# Fitting a helical minibinder to a YlxR domain

A protein surface crowded with arginine and lysine is an awkward thing to grip. Its side chains are long, flexible and comfortable in water, so a binder has to compensate for the water it displaces. The site considered here, on a YlxR domain-containing protein from Chloroflexota, poses that problem across loops, strands and a little helix.

Target sequence: MPKKAIRHRHIPQRTCVGCKEVLPKRSLVRIVRTADGVRIDPTGKLSGRGAYLHDRRACWQAGLKGPLAKALQTELSPEDSQSLQSYMNRLTDE

Starting minibinder, 90 residues: SEEEDLAEALATVEIILELIRIFAELGGDEELFEKIVERILSRLSDEVLSDVGYELVKLIKIVKDPKIKNYLKEAMNIAYDILDERERRQ

Predicted complex (target, then binder):
């Protein structure tokens, strides 16, 4: 009989810095601190410190008030803030 | 073995819980907590570290104290971030 103890990798989890929920990483948007600034990382391939948000306006609003910058351990430049706010403004409340 | 990996993961989680108790009771810089946890976790194999992450997720679901829960979430984030960074370096 085959053994049923074959180990599978657990699904990686992250905290949404907006609502503080723990969720599978693939359901969240990654934002990363790079050498050139803070960028949205849709593929997860960019190197650097990452933080995660639900792809919905309420979480982005909460995150941009401080938690995102804290999680990234960086200040957001005016240019980065404008880019992130532009992204947020295109999101829905749901 | 899987049994040895799990035992190492549980021992590591116990160490993290003791650290959380200290920080919750005495207060402390969250960045310092993160640095200590990263140091503890960075030496673990991918398998043990994945088990640590999973155990932390389980604890987050049952712990009621919001301060303790937040420290557990920080530790979980660090564990999975280390795994992600190792994968990127390949």
């Amino acid at each position: 009989m085959p053994k049923k103890a074959i180990r599978h990798r657990h699904i990686p989890q992250r905290t949404c810095v907006g609502c503080k929920e723990v969720l599978p990483k693939r359901s969240l948007v990654r934002i990363v601190r790079t050498a050139d600034g803070v960028r949205i990382d849709p593929t997860g391939k960019l190197s650097g410190r990452g933080a995660y948000l639900h792809d919905r306006r309420a979480c982005w609003q909460a995150g941009l008030k401080g938690p995102l910058a804290k999680a990234l351990q960086t200040e957001l430049s005016p240019e980065d803030s404008q880019s992130l706010q532009s992204y947020m403004n295109r999101l829905t409340d749901e | 073995s899987e049994e040895e990996d799990l035992a190492e993961a549980l021992a590591t989680v116990e160490i993290i819980l003791e650290l959380i108790r200290i920080f919750a009771e005495l207060g402390g810089d969250e960045e310092l907590f993160e640095k200590i946890v990263e140091r503890i976790l960075s030496r673990l194999s991918d398998e043990v570290l994945s088990d640590v992450g999973y155990e932390l997720v389980k604890l987050i679901k049952i712990v009621k104290d919001p301060k303790i829960k937040n420290y557990l979430k920080e530790a979980m984030n660090i564990a999975y971030d280390i795994l992600d960074e190792r994968e990127r370096r390949q």

All structures and binding outcomes here are computed predictions, and none comes from an experiment. Each round makes an edit to the parent, meaning the best design so far.

## Round 1: N77D

What happens when an amide on the binder's helix 4 becomes an acid?

Prediction: N77D is far superior by the score and becomes the parent. The starting design has no reliable placement on the target, whereas D77 hydrogen-bonds to target T15, including its backbone. A carboxylate accepts hydrogen bonds well and suits the positive surroundings, which may help settle the binder against this strand.

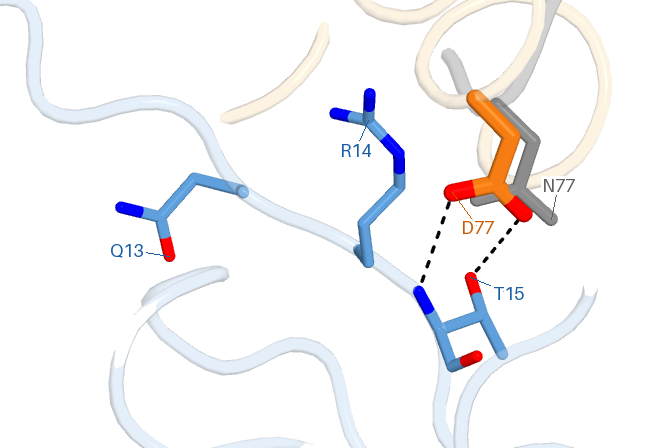
N77D, with the old side chain in gray, the new one in orange and target Q13, R14 and T15 in blue. These views use one predicted model apiece and draw its polar contacts as dashes; some don't hold up in repeat predictions, and the text doesn't count them.

## Round 2: E34D

Does length matter for this acid on helix 2?

Prediction: By the score, E34D is inferior, so the parent stays. Both acids form a salt bridge with target R49, but only glutamate also hydrogen-bonds to target Q73. Aspartate, one carbon shorter, probably cannot reach both partners.

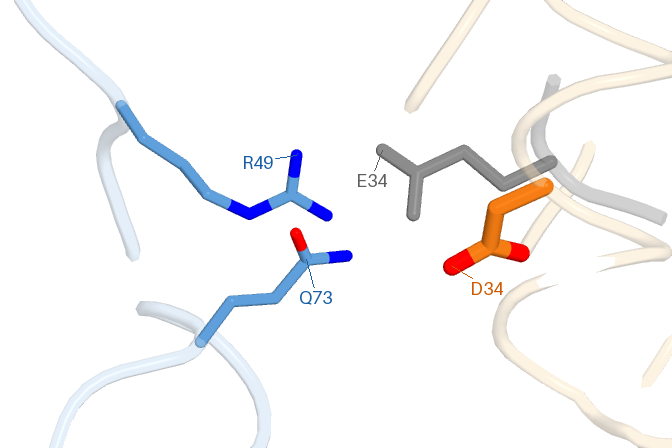
E34D beside target R49 and Q73.

## Round 3: K73L

How does leucine compare with lysine at this position on helix 4?

Prediction: K73L is inferior by the score and is dropped. K73 hydrogen-bonds to the backbone of target K20 and rests against target V22, while leucine lies against target T15 instead. Its side chain cannot donate a hydrogen bond, and the new packing apparently does not make up the difference.

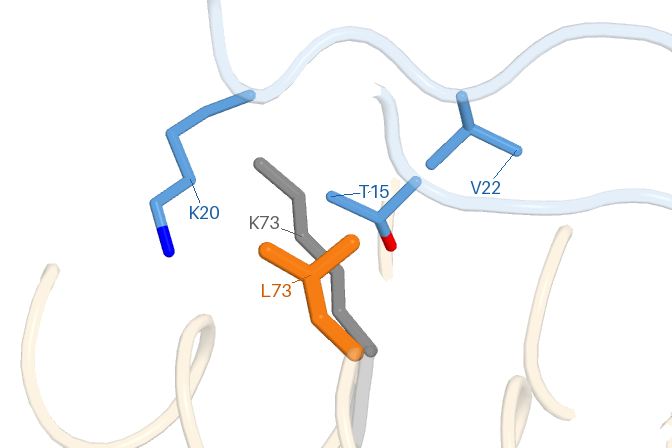
K73L with target T15, K20 and V22.

## Round 4: M76H

What does a polar ring do in place of methionine on helix 4?

Prediction: M76H comes out far inferior by the score. M76 nestles against target Q13, R14 and V22, and with histidine the binder has no dependable docked position. A flexible, nonpolar chain may mold to this strand surface in a way that a rigid, polar ring cannot.

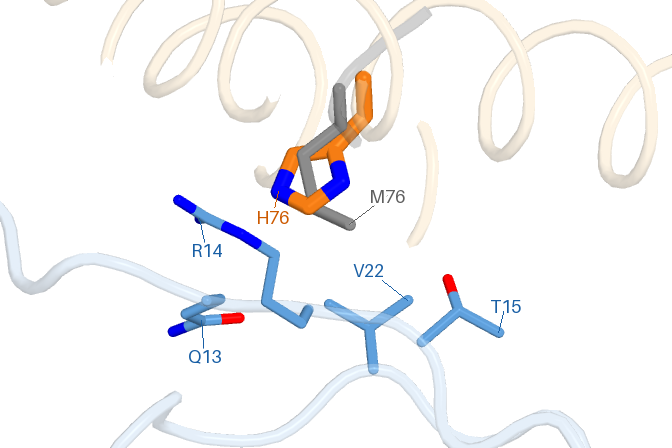
M76H among target Q13, R14, T15 and V22.

## Round 5: E85V

What follows from trading a helix 4 glutamate for valine?

Prediction: The E85V design is inferior to the parent by the score. Neither residue makes lasting contact with the target, so contacts do not explain the result. Valine's low helix propensity or the loss of negative charge could contribute.

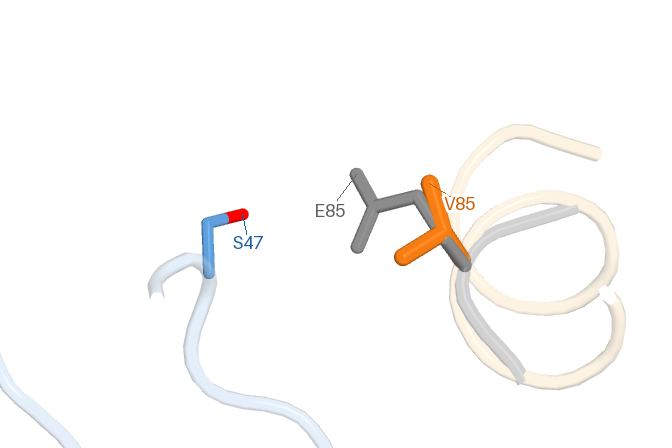
E85V, shown with target S47.

## Round 6: D77P

How does the design respond to proline at position 77?

Prediction: D77P is far inferior by the score, and aspartate stays. The hydrogen bonds to target T15 disappear, leaving only a glancing contact with target R14. Proline also lacks the backbone NH that a helix relies on, so it may distort helix 4.

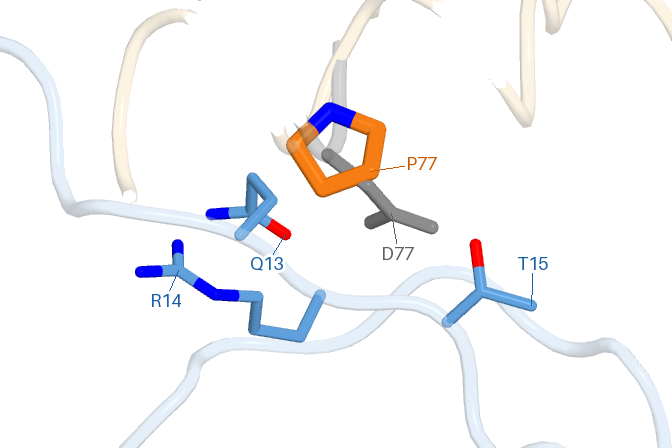
D77P near target Q13, R14 and T15.

## Round 7: R88D

What does reversing a charge near the end of helix 4 do?

Prediction: By the score, R88D is far inferior. R88 sits near the like charge of target R30, but it also hydrogen-bonds to the backbone of target G44 and leans on target K45. Aspartate only grazes K45, and binder D84 loses its packing against target K25. These losses seem to outweigh any relief from repulsion.

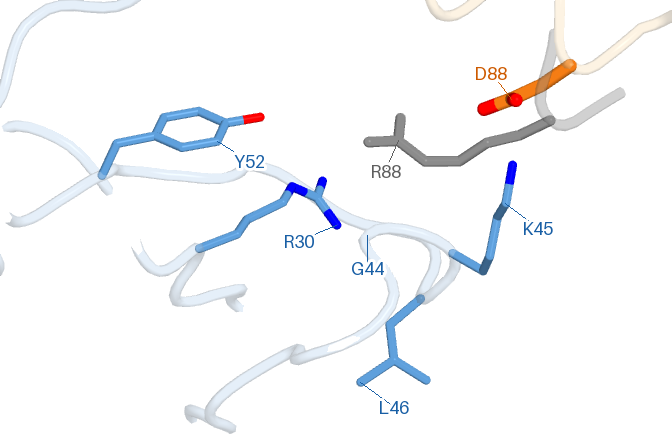
R88D with target R30, G44, K45, L46 and Y52.

## Round 8: K73E

How does an acid fare in place of the lysine at 73?

Prediction: K73E proves far inferior by the score. The parent's lysine engages target K20 and V22, whereas this variant cannot be placed with confidence. Glutamate cannot donate a hydrogen bond to a backbone carbonyl, which may matter more here than the target's overall positive charge.

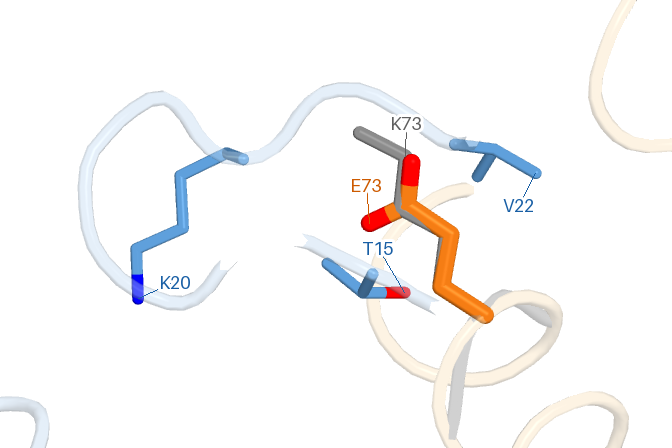
K73E laid onto the parent's pose, with target T15, K20 and V22.

## Round 9: R88I

What about a branched hydrocarbon at position 88?

Prediction: R88I is far inferior by the score. Isoleucine still sits against target K45 but gives up the hydrogen bond to the backbone of target G44. Packing alone appears insufficient at this loop.

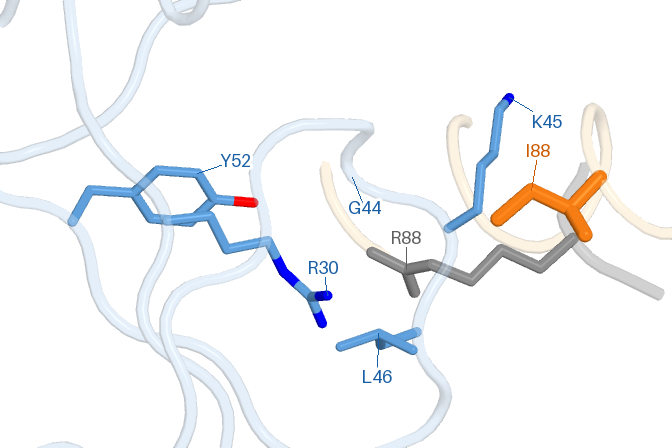
R88I alongside target R30, G44 and K45.

## Round 10: K73G

What if position 73 has no side chain at all?

Prediction: The score marks K73G as far inferior. The hydrogen bond to target K20 and the packing against target V22 give way to a faint brush with target T15. Glycine also tends to loosen helices, which may help explain why it costs more than leucine.

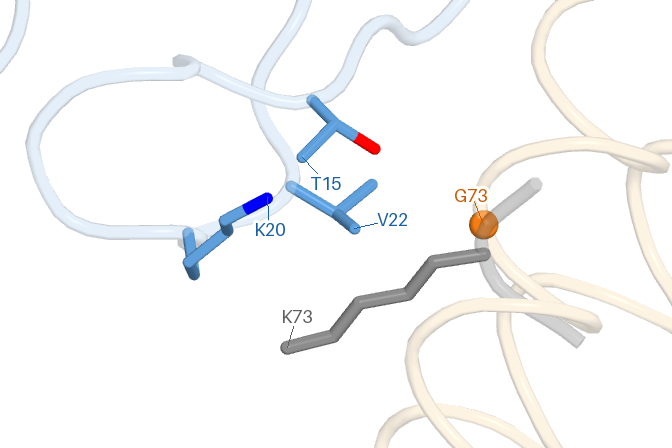
K73G near target T15, K20 and V22.

## Round 11: D81I

How does a nonpolar residue compare with this helix 4 aspartate?

Prediction: D81I is far inferior to the parent by the score. D81 forms a salt bridge with target R14, and with isoleucine no convincing arrangement of the complex emerges. That charge pair, one helical turn from binder D77, probably helps anchor the helix.

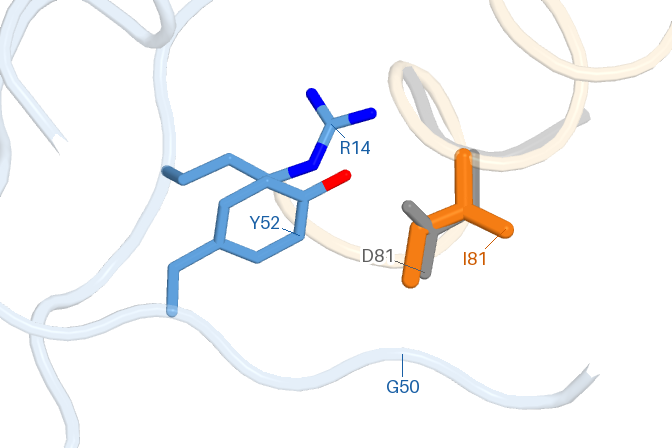
D81I laid onto the parent's pose, with target R14, G50 and Y52.

## Round 12: D51H

On helix 3, what comes of swapping aspartate for histidine?

Prediction: Judged by the score, D51H is far inferior. The parent's D51 makes a salt bridge with target R7, while histidine finds no consistent partner. Being mostly neutral, it presumably has little attraction to this basic loop.

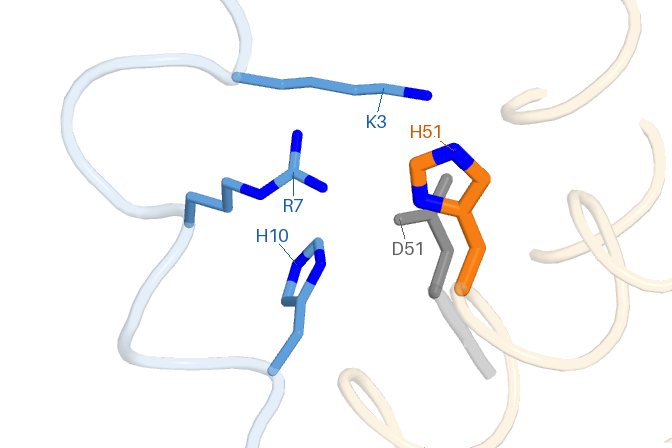
D51H with target K3, R7 and H10.

## Round 13: Y80W

What does a larger aromatic ring do on helix 4?

Prediction: Y80W is far inferior by the score. Y80 lies against target P12 and Q13. Tryptophan covers target H10, Q13 and R14, adds a hydrogen bond to the Q13 backbone and keeps the bond from its own backbone to R14.

Elsewhere, binder S50 gains a hydrogen bond to target H10, but binder I60 and D84 lose their packing against target V22 and K25, respectively. The bigger ring may shift the binder, gaining local contacts at the expense of the wider fit.

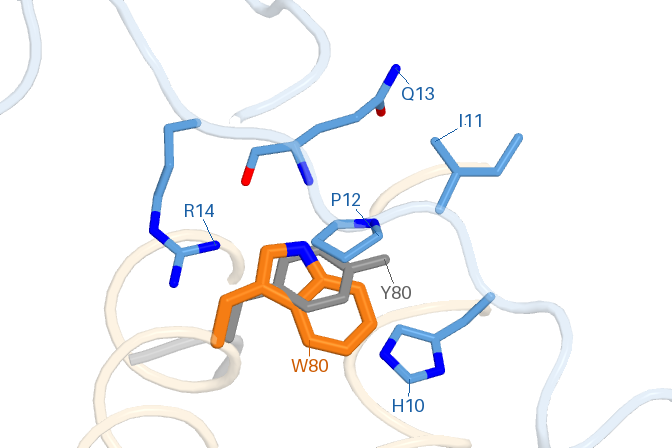
Y80W beside target H10, I11, P12, Q13 and R14.

## Round 14: R88Q

How does a neutral, polar side chain do at position 88?

Prediction: R88Q ranks as far inferior by the score. Glutamine preserves the hydrogen bond to target G44 but not the packing against target K45, the reverse of isoleucine. Of the residues tried, only arginine supplies both, a plausible reason for its advantage.

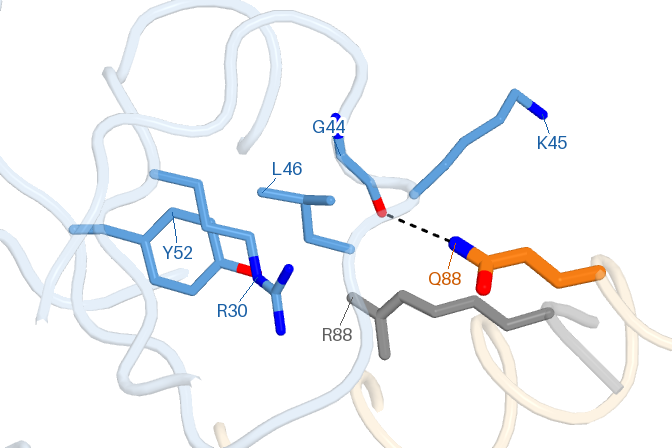
R88Q near target R30, G44 and K45.

## Round 15: D51Y

What does tyrosine bring to position 51?

Prediction: D51Y is far inferior by the score, so aspartate remains. The salt bridge to target R7 is replaced by marginal contact with target H10. Together with the histidine result, this suggests that a small acid suits the position better than a ring.

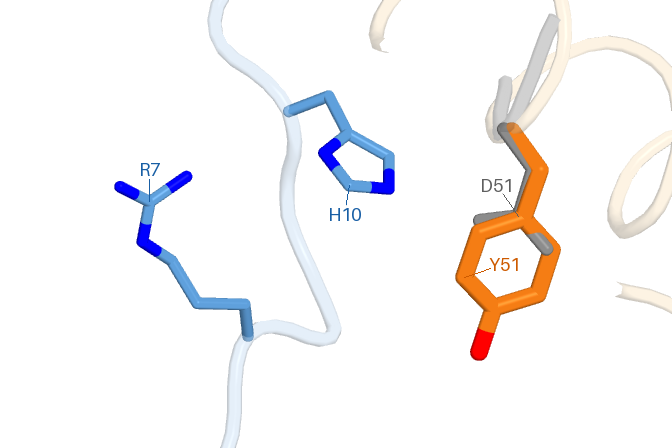
D51Y with target R7 and H10.

## Round 16: L83I

Does moving a side chain's branch point matter on helix 4?

Prediction: L83I is superior by the score and is carried forward. Neither residue is in steady contact with the target, and the backbone of binder Y80 loses its hydrogen bond to target R14. The contacts do not explain the gain, though a small change in the binder's own packing is possible.

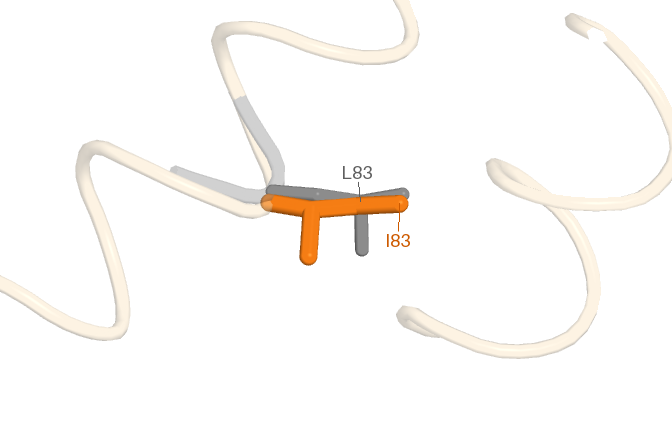
L83I, with no target residue close enough to be drawn.

## The final design

The best design carries N77D/L83I. It is far superior to the start by the score, and its interface is predicted with confidence.

Final sequence: SEEEDLAEALATVEIILELIRIFAELGGDEELFEKIVERILSRLSDEVLSDVGYELVKLIKIVKDPKIKNYLKEAMDIAYDIIDERERRQ

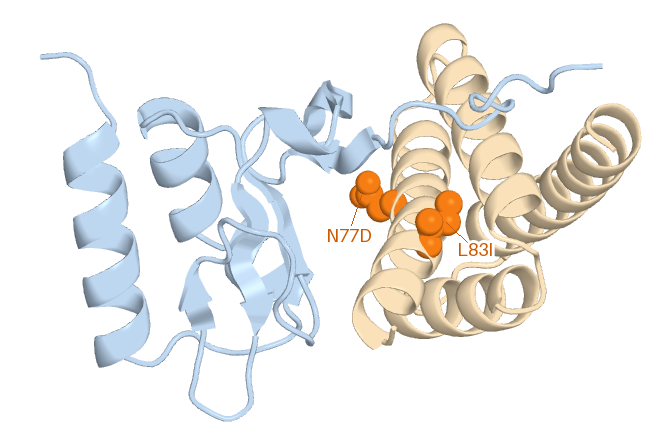
The final complex, with the target in pale blue, the binder in pale orange and the N77D/L83I side chains as orange spheres.

## What this target wants from a binder

The predictions favor a helix laid against the target's strands, with acids placed to meet specific partners. On binder helix 4, D77 hydrogen-bonds to target T15, D81 pairs with target R14, and D84 bridges target R14 and K25. Flexible M76 and aromatic Y80 supply packing around target Q13. Away from direct contact, isoleucine is preferred to leucine at 83, and glutamate to valine at 85.

Acids on the other helices extend the modelled interface. Binder E34 has the length to reach target R49 and Q73. Aspartate is favored at 51, although in the final complex it hydrogen-bonds to target H10 instead of pairing with R7. Binder E30 pairs with target K70, and binder D46 and E47 with target R9, but these positions, like 84, go untested.

Charge alone is an incomplete guide. The predictions favor keeping binder K73 and R88, long hydrogen-bond donors that reach the target backbone at K20 and G44, even on this positive surface. They disfavor acids at those two positions, proline at 77, glycine at 73, histidine at 76, tryptophan at 80, and giving up the aspartates at 51 and 81.